# Designing a minibinder against a MarR family regulator

The binder covers an arginine-rich helix, the loop that follows it and the start of the next helix on a MarR family transcriptional regulator from Acidimicrobiales.

Target sequence: MDDHSADDVDLSTSADIDRLRVALIRVSRRIRTQARGDFSPSQLAVLGTIINHEPLTNSEIAEREHVRASTTSKIVDTLERAGLVRRTPDPDDRRRVQISVTDDGQVYADEVRAAGRTWLARQLEALDAGDVAIIGAAVPALERLLIGEPD

The starting minibinder, 83 residues long: GFSRRKLRKALREVLKDVGIDDVSDEEFESKVDSLENDGPQDKQDLEDALYELLSDKDPDNPAEFNKYLKEKFETEEFSKLIQ

The two are predicted to dock like this:
Amino acid sequence: MDDHSADDVDLSTSADIDRLRVALIRVSRRIRTQARGDFSPSQLAVLGTIINHEPLTNSEIAEREHVRASTTSKIVDTLERAGLVRRTPDPDDRRRVQISVTDDGQVYADEVRAAGRTWLARQLEALDAGDVAIIGAAVPALERLLIGEPD
Amino acid sequence: GFSRRKLRKALREVLKDVGIDDVSDEEFESKVDSLENDGPQDKQDLEDALYELLSDKDPDNPAEFNKYLKEKFETEEFSKLIQ
Repeated sequence: MDDHSADDVDLSTSADIDRLRVALIRVSRRIRTQARGDFSPSQLAVLGTIINHEPLTNSEIAEREHVRASTTSKIVDTLERAGLVRRTPDPDDRRRVQISVTDDGQVYADEVRAAGRTWLARQLEALDAGDVAIIGAAVPALERLLIGEPD
Repeated sequence: GFSRRKLRKALREVLKDVGIDDVSDEEFESKVDSLENDGPQDKQDLEDALYELLSDKDPDNPAEFNKYLKEKFETEEFSKLIQ
């Protein structure tokens, strides 16, 4: 039997749970890497963090990314030189510098997200309608996996 | 997928080619662990994993590293190394 349907996977076993883990990693990486070339994954991650939480200091970015402040400063330097972010003085403390995204940075981030979405749409178009329906039905359950944190 | 031995060979070849020589034995094996745990199943998976793992280590230009990886993975020599 060379069928790759969902009935070949029994998530009650460690081996099939690992297959799910690997499948999620592979798809996620392919989505992320559709915009490979101009910036490293770390640089794009920092850009995304700035977009989502701006304005941020270098230290706040470093904390969110779980990296050293010196590494973050180099990444921010690169993004600033490319025109994607800017450093501005904190209005409440002029010695403190805040980092925010530029219009060009937002456009670039939108293009990165669009590249991943376009790839995924093409892959879905190549699948049988049954597989697409199964994936679509699975989306809410996958989202619930992320919520499964009681307080 | 790829055996741990082939993952090690691929990582060492790429580090040598791009001139990254400040990786300790411990860091090297940790990177091999990361590749193995990700479970790449084909050449494109491995190429993407190496890009993500090493693009911050290639000091000057992610675009040139990306180009290098695409070209390296198209060579017959490298394909045989990881087959």

The structures and the effect of every swap are inferred from computer predictions, and nothing here is measured. Each step alters the parent, meaning the best design so far, and swaps always name binder residues.

## Y51W

Tighter or looser binding after Y51W? Tighter, the prediction says. In the binder's third helix, Y51 rests against target R36 and P41 and hydrogen-bonds to the backbone of target G37 and F39. Tryptophan gives up those hydrogen bonds but keeps the packing, so its broader ring may cover this loop better. W51 is carried forward.

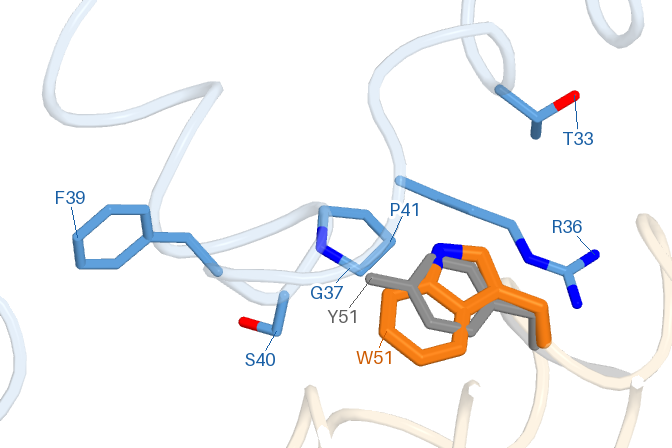
Y51W, with the old side chain gray, the new one orange, and target residues including R36, G37, F39 and P41 blue. Throughout, dashed lines are the polar contacts of just the one model drawn; the text goes by what most predictions agree on, which may be fewer bonds.

## D38Y/S55L/P62N

Is the D38Y/S55L/P62N variant a poorer binder than the parent? Yes, it is predicted to be far poorer. In the parent, binder D38 in the second helix forms a salt bridge with target R29, binder S55 grazes target S40 and P41, and binder P62 lies against target F39 and S40. The variant cannot be placed reliably. Lost charge pairing or added bulk could be responsible, but no swap can be singled out.

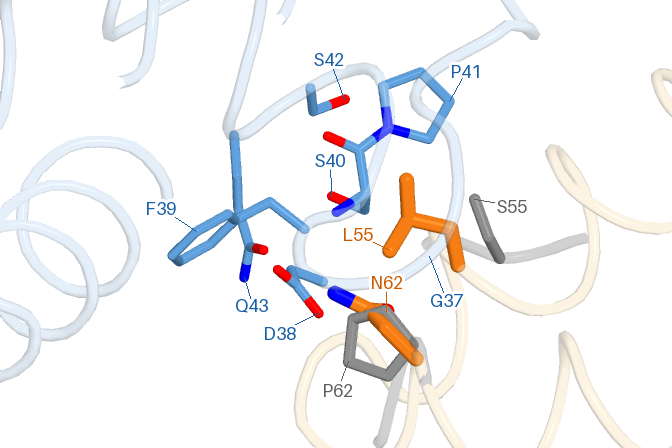
P62N and S55L laid onto the parent's pose, near target F39, S40 and P41.

## D45T/E52D/L69A

After D45T/E52D/L69A, how well does this binder bind? Much less well than before, by prediction. On the parent's third helix, D45 pairs with target R26 and R30, and E52 with target R29 and R32, while binder L69 only brushes target R36. The variant has no dependable modelled position. Removing one acid and shortening another plausibly weakens the hold on these arginines.

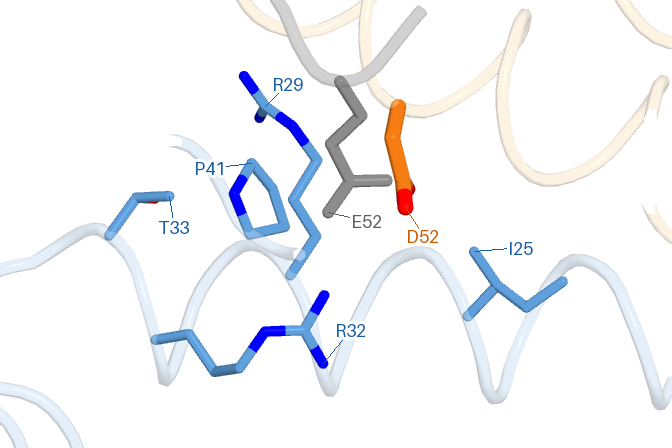
E52D beside target R29, R32, T33 and P41.

## S3T/P40L

Does S3T/P40L leave binding increased, decreased or unchanged? Predicted binding is increased. Neither of these binder loop positions has a steady target contact in the parent. T3 still has none, while L40 lightly meets target R29. Elsewhere, binder W51 gains packing against target T33, and binder D38 loses its packing against target I25. These small shifts do not clearly explain the gain. Both swaps join the parent.

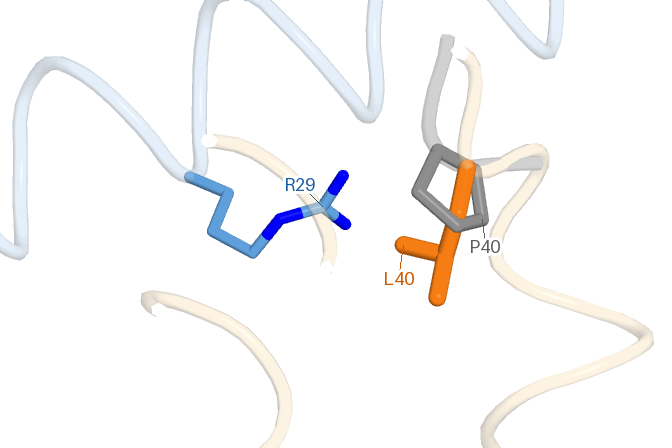
P40L beside target R29.

## E47V/E52T

Tighter or looser binding after E47V/E52T? Far looser, as computed. Binder E47, in the third helix, forms a salt bridge with target R36, which valine hardly reaches. Binder E52 pairs with target R32, whereas threonine keeps only the contact with target P41. Short, neutral side chains probably leave these positive charges poorly matched, though each swap's share is unknown.

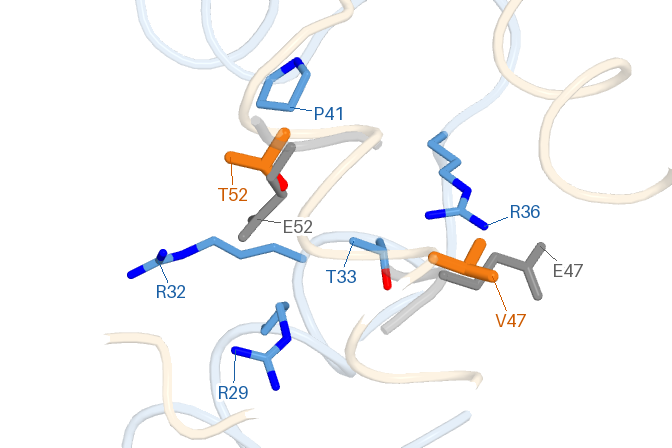
E52T and E47V with target R32, T33, R36 and P41.

## D21N/E47D/D58Q

Is the D21N/E47D/D58Q variant a poorer binder than the parent? No, it is expected to be a better one. Binder loop positions 21 and 58 make no lasting target contact before or after. D47 keeps the salt bridge to target R36 and adds a backbone hydrogen bond with it. Binder W51 trades target T33 for G37 and F39, while binder D38 loses its salt bridge to target R29. A closer fit to the target loop may explain the gain, but no swap is tested alone. All three are carried forward.

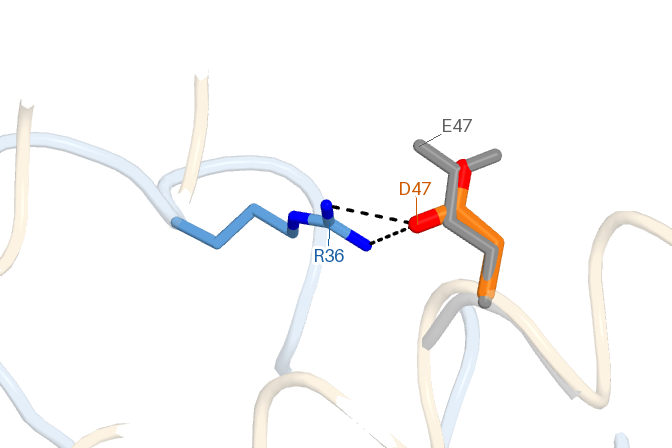
E47D beside target R36.

## D45E/E52T

After D45E/E52T, how well does this binder bind? Far less well, according to the prediction. The parent's D45 pairs with target R26, R29 and R30, and its E52 with target R32. No trustworthy arrangement emerges for the variant. Glutamate keeps the charge at position 45 but may overreach, and threonine removes it at 52. E52T also appears in an earlier large loss, which makes it a suspect without isolating it.

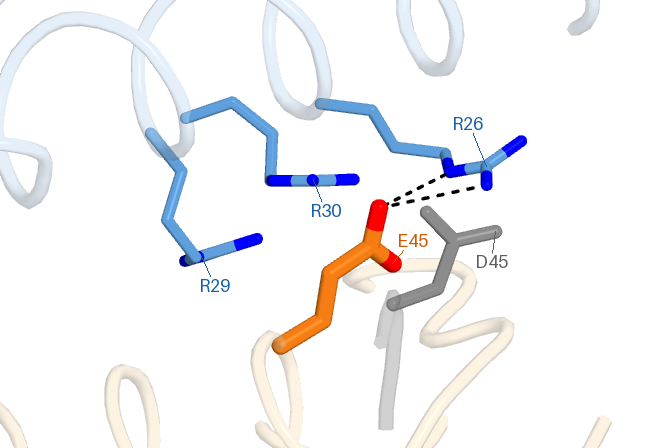
D45E among target R26, R29 and R30.

## L69R

Is binding increased, decreased or unchanged by L69R? Sharply decreased, as modelled. L69, in the binder's fourth helix, only skims target R36, and arginine makes similarly faint contact with target A35 and G37. Among other shifts, binder D47 loses its backbone hydrogen bond with target R36, and binder D45 its salt bridge to target R29. A positive charge so near an arginine-rich surface may unsettle the fit.

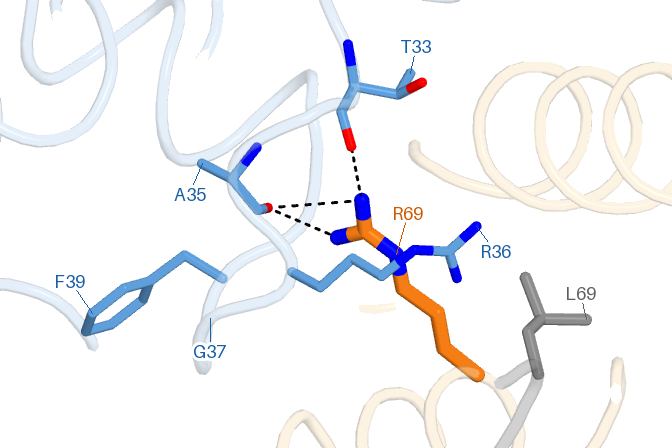
L69R, with the old binder laid onto the new pose, near target A35, R36 and G37.

## W51L

Tighter or looser binding after W51L? Much looser, in the prediction. Binder W51 spans target R36, G37, F39 and P41, but leucine reaches only R36. Being hydrophobic is apparently not enough here. With tryptophan also ahead of tyrosine, the likely need is a broad aromatic face that can lie across the target loop.

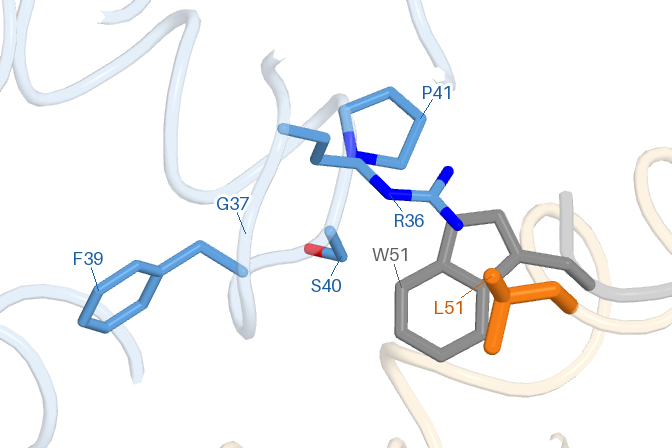
W51L against target R36, G37, F39 and P41.

## P62I/A63Q

Is the P62I/A63Q variant a poorer binder than the parent? No, it is computed to be about equivalent. In the binder's fourth helix, isoleucine keeps proline's packing against target D38 and F39 and adds target S40. Q63 hydrogen-bonds to target D38, replacing alanine's backbone bond to target G37. Some contacts disappear elsewhere, including that of binder P59 with target Q43. Gains and losses seem to cancel, and the parent stays as it is.

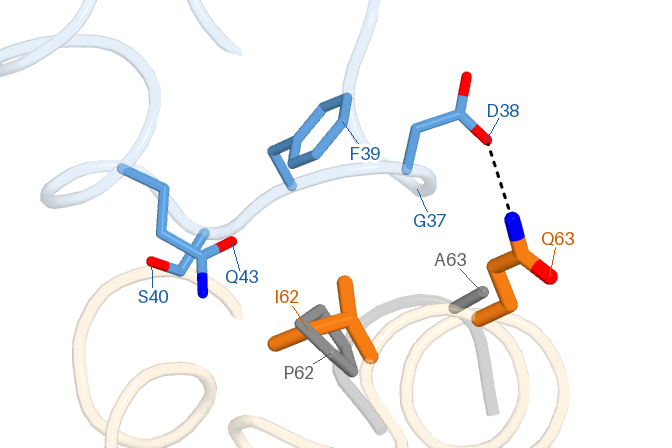
P62I and A63Q with target G37, D38, F39 and S40.

## L40F/D42E/A49Q

After L40F/D42E/A49Q, how well does this binder bind? It is expected to bind much less well. In the parent, loop residue D42 forms salt bridges with target R26 and R30, while binder L40 and A49 sit at the fringe of target R29. The variant's placement is too uncertain to read contacts from. Each swap adds bulk, so crowding against the target helix is one possible cause.

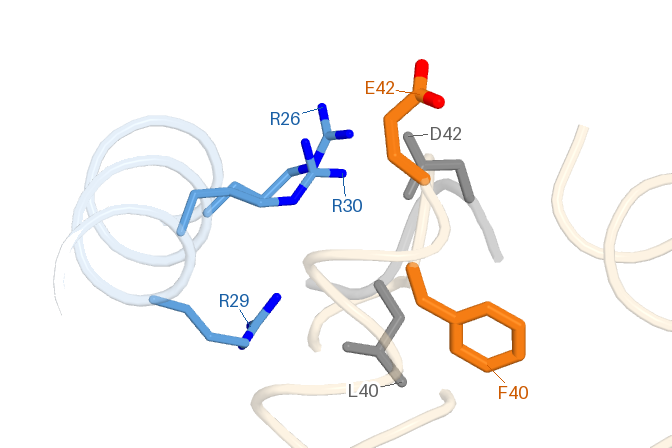
D42E and L40F laid onto the parent's pose, near target R26, R29 and R30.

## D48Y

Does D48Y increase binding, decrease it or leave it unchanged? It decreases predicted binding. From the binder's third helix, D48 forms salt bridges with target R30 and R36 and a hydrogen bond with target T33. Tyrosine lies against these residues without making those polar links, and binder W51 loses its packing against target G37 and F39. The ring seems a poor trade for a carboxylate set between arginines.

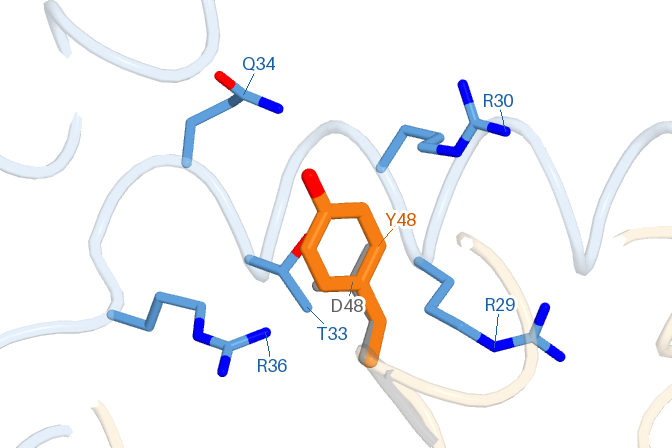
D48Y among target R29, R30, T33 and R36.

## E52V/D56S

Tighter or looser binding after E52V/D56S? Far looser, by computation. Along the parent's third helix, E52 pairs with target R32, and D56 hydrogen-bonds to target S40 and S42. The variant finds no convincing position. Valine cannot form a salt bridge, and serine may be too short to keep the hydrogen bonds, so either swap or both could matter.

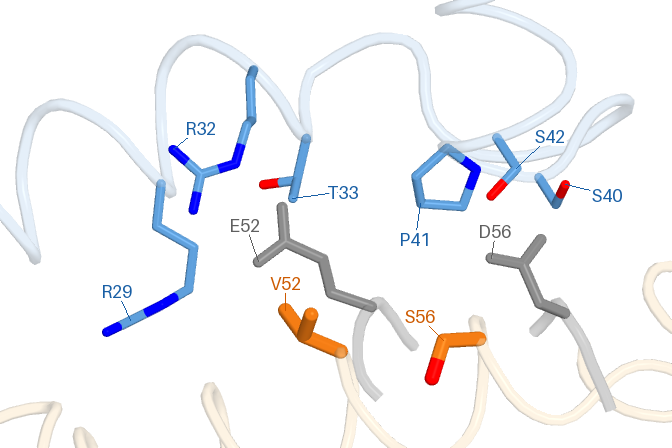
E52V and D56S laid onto the parent's pose, near target R32, S40 and S42.

## G39Y

Is the G39Y variant a poorer binder than the parent? Yes, a far poorer one, as predicted. G39, in the loop before the binder's third helix, has only glancing contact with target V22 and R26. Tyrosine settles against V22, but hydrogen bonds from binder N37, D38 and D48 to target R21, R29 and T33, respectively, are lost. The large ring may push its neighbours out of place.

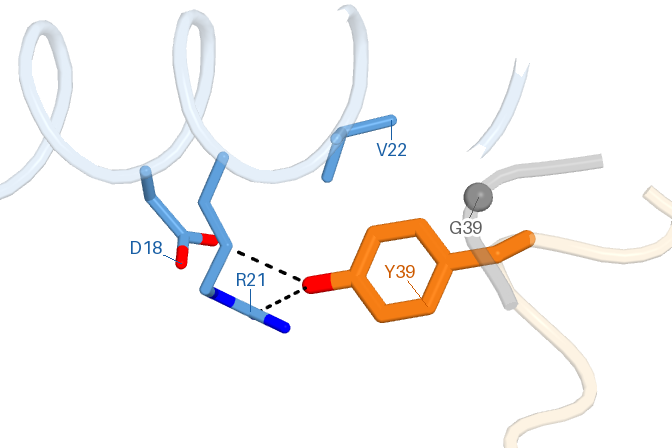
G39Y near target D18, R21 and V22.

## G39N

After G39N, how well does this binder bind? Less well than the parent, the prediction suggests. Asparagine also rests against target V22, and binder D38 again loses its backbone hydrogen bond with target R29. The penalty is smaller than for tyrosine, consistent with a tight space or a loop shape that suits glycine.

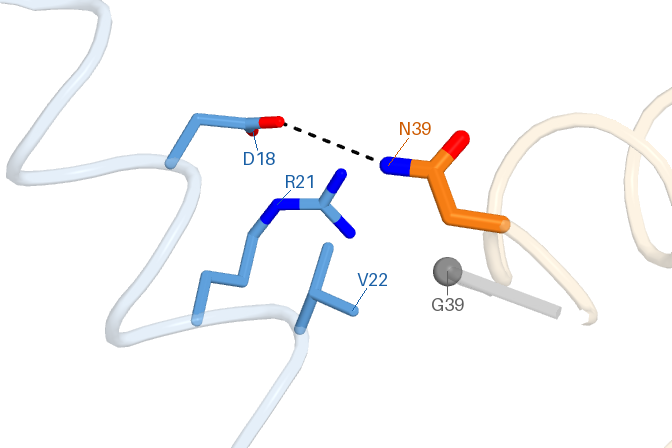
G39N near target D18, R21 and V22.

## P62G

Is binding increased, decreased or unchanged after P62G? Modelled binding is greatly decreased. Binder P62 presses against target D38 and F39, whereas glycine scarcely meets the loop. Binder D47 also loses its salt bridge and backbone hydrogen bond with target R36, although some new contacts form nearby. Since isoleucine is tolerated here alongside A63Q, the position probably needs nonpolar bulk more than proline itself.

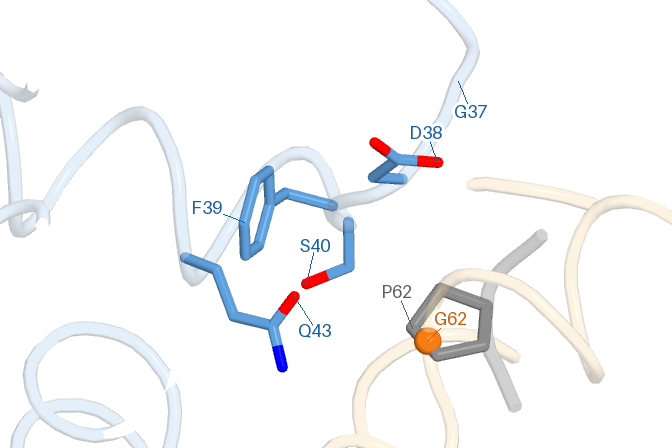
P62G beside target G37, D38 and F39.

## L40H/E52V/L69N

Tighter or looser binding after L40H/E52V/L69N? Much looser is the prediction. The parent's L40 and L69 make marginal contact with target R29 and R36, respectively, and its E52 pairs with target R32. The variant cannot be positioned with confidence. Losing that glutamate fits the earlier losses, though replacing the leucines with polar residues may also contribute.

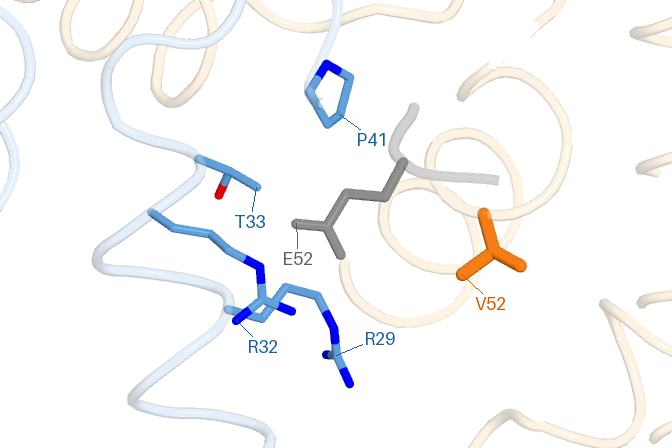
E52V laid onto the parent's pose, near target R29, R32, T33 and P41.

## The best design and what the target favors

The best design carries S3T/D21N/P40L/E47D/Y51W/D58Q. It is predicted to bind far better than the starting design, and its interface is modelled with confidence.

Its sequence: GFTRRKLRKALREVLKDVGINDVSDEEFESKVDSLENDGLQDKQDLDDALWELLSDKQPDNPAEFNKYLKEKFETEEFSKLIQ

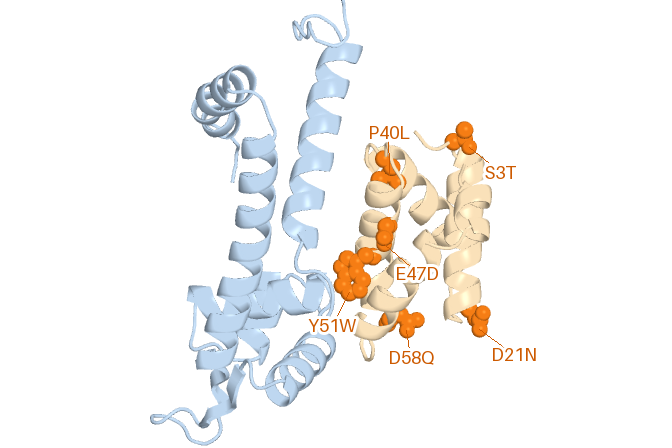
The whole final complex, with the target pale blue, the binder pale orange and the side chains that differ from the start as orange spheres.

The predictions favor an acidic binder face along the target's arginines. Binder D42 and D45 meet target R26 and R30, with D45 also reaching target R29. Binder D48 bridges target R30 and R36, binder D47 pairs with target R36, and binder E52 with target R32. The case for an acid is clearest at position 48, which is changed alone. Every variant that replaces E52 fares far worse, even with aspartate, but each carries other swaps too.

Over the target loop, the predictions favor a large aromatic at binder position 51, tryptophan being the best tried, and a nonpolar side chain such as proline or isoleucine at 62. Hydrogen bonds from binder D56 to target S40 and S42, and from binder N66 to target R36, complete this patch, though their separate worth is untested.

The predictions argue against replacing the binder's glycine at 39, placing arginine at 69, shrinking 51 to leucine or 62 to glycine, and trading the interface acids for neutral side chains, even where that brings new packing.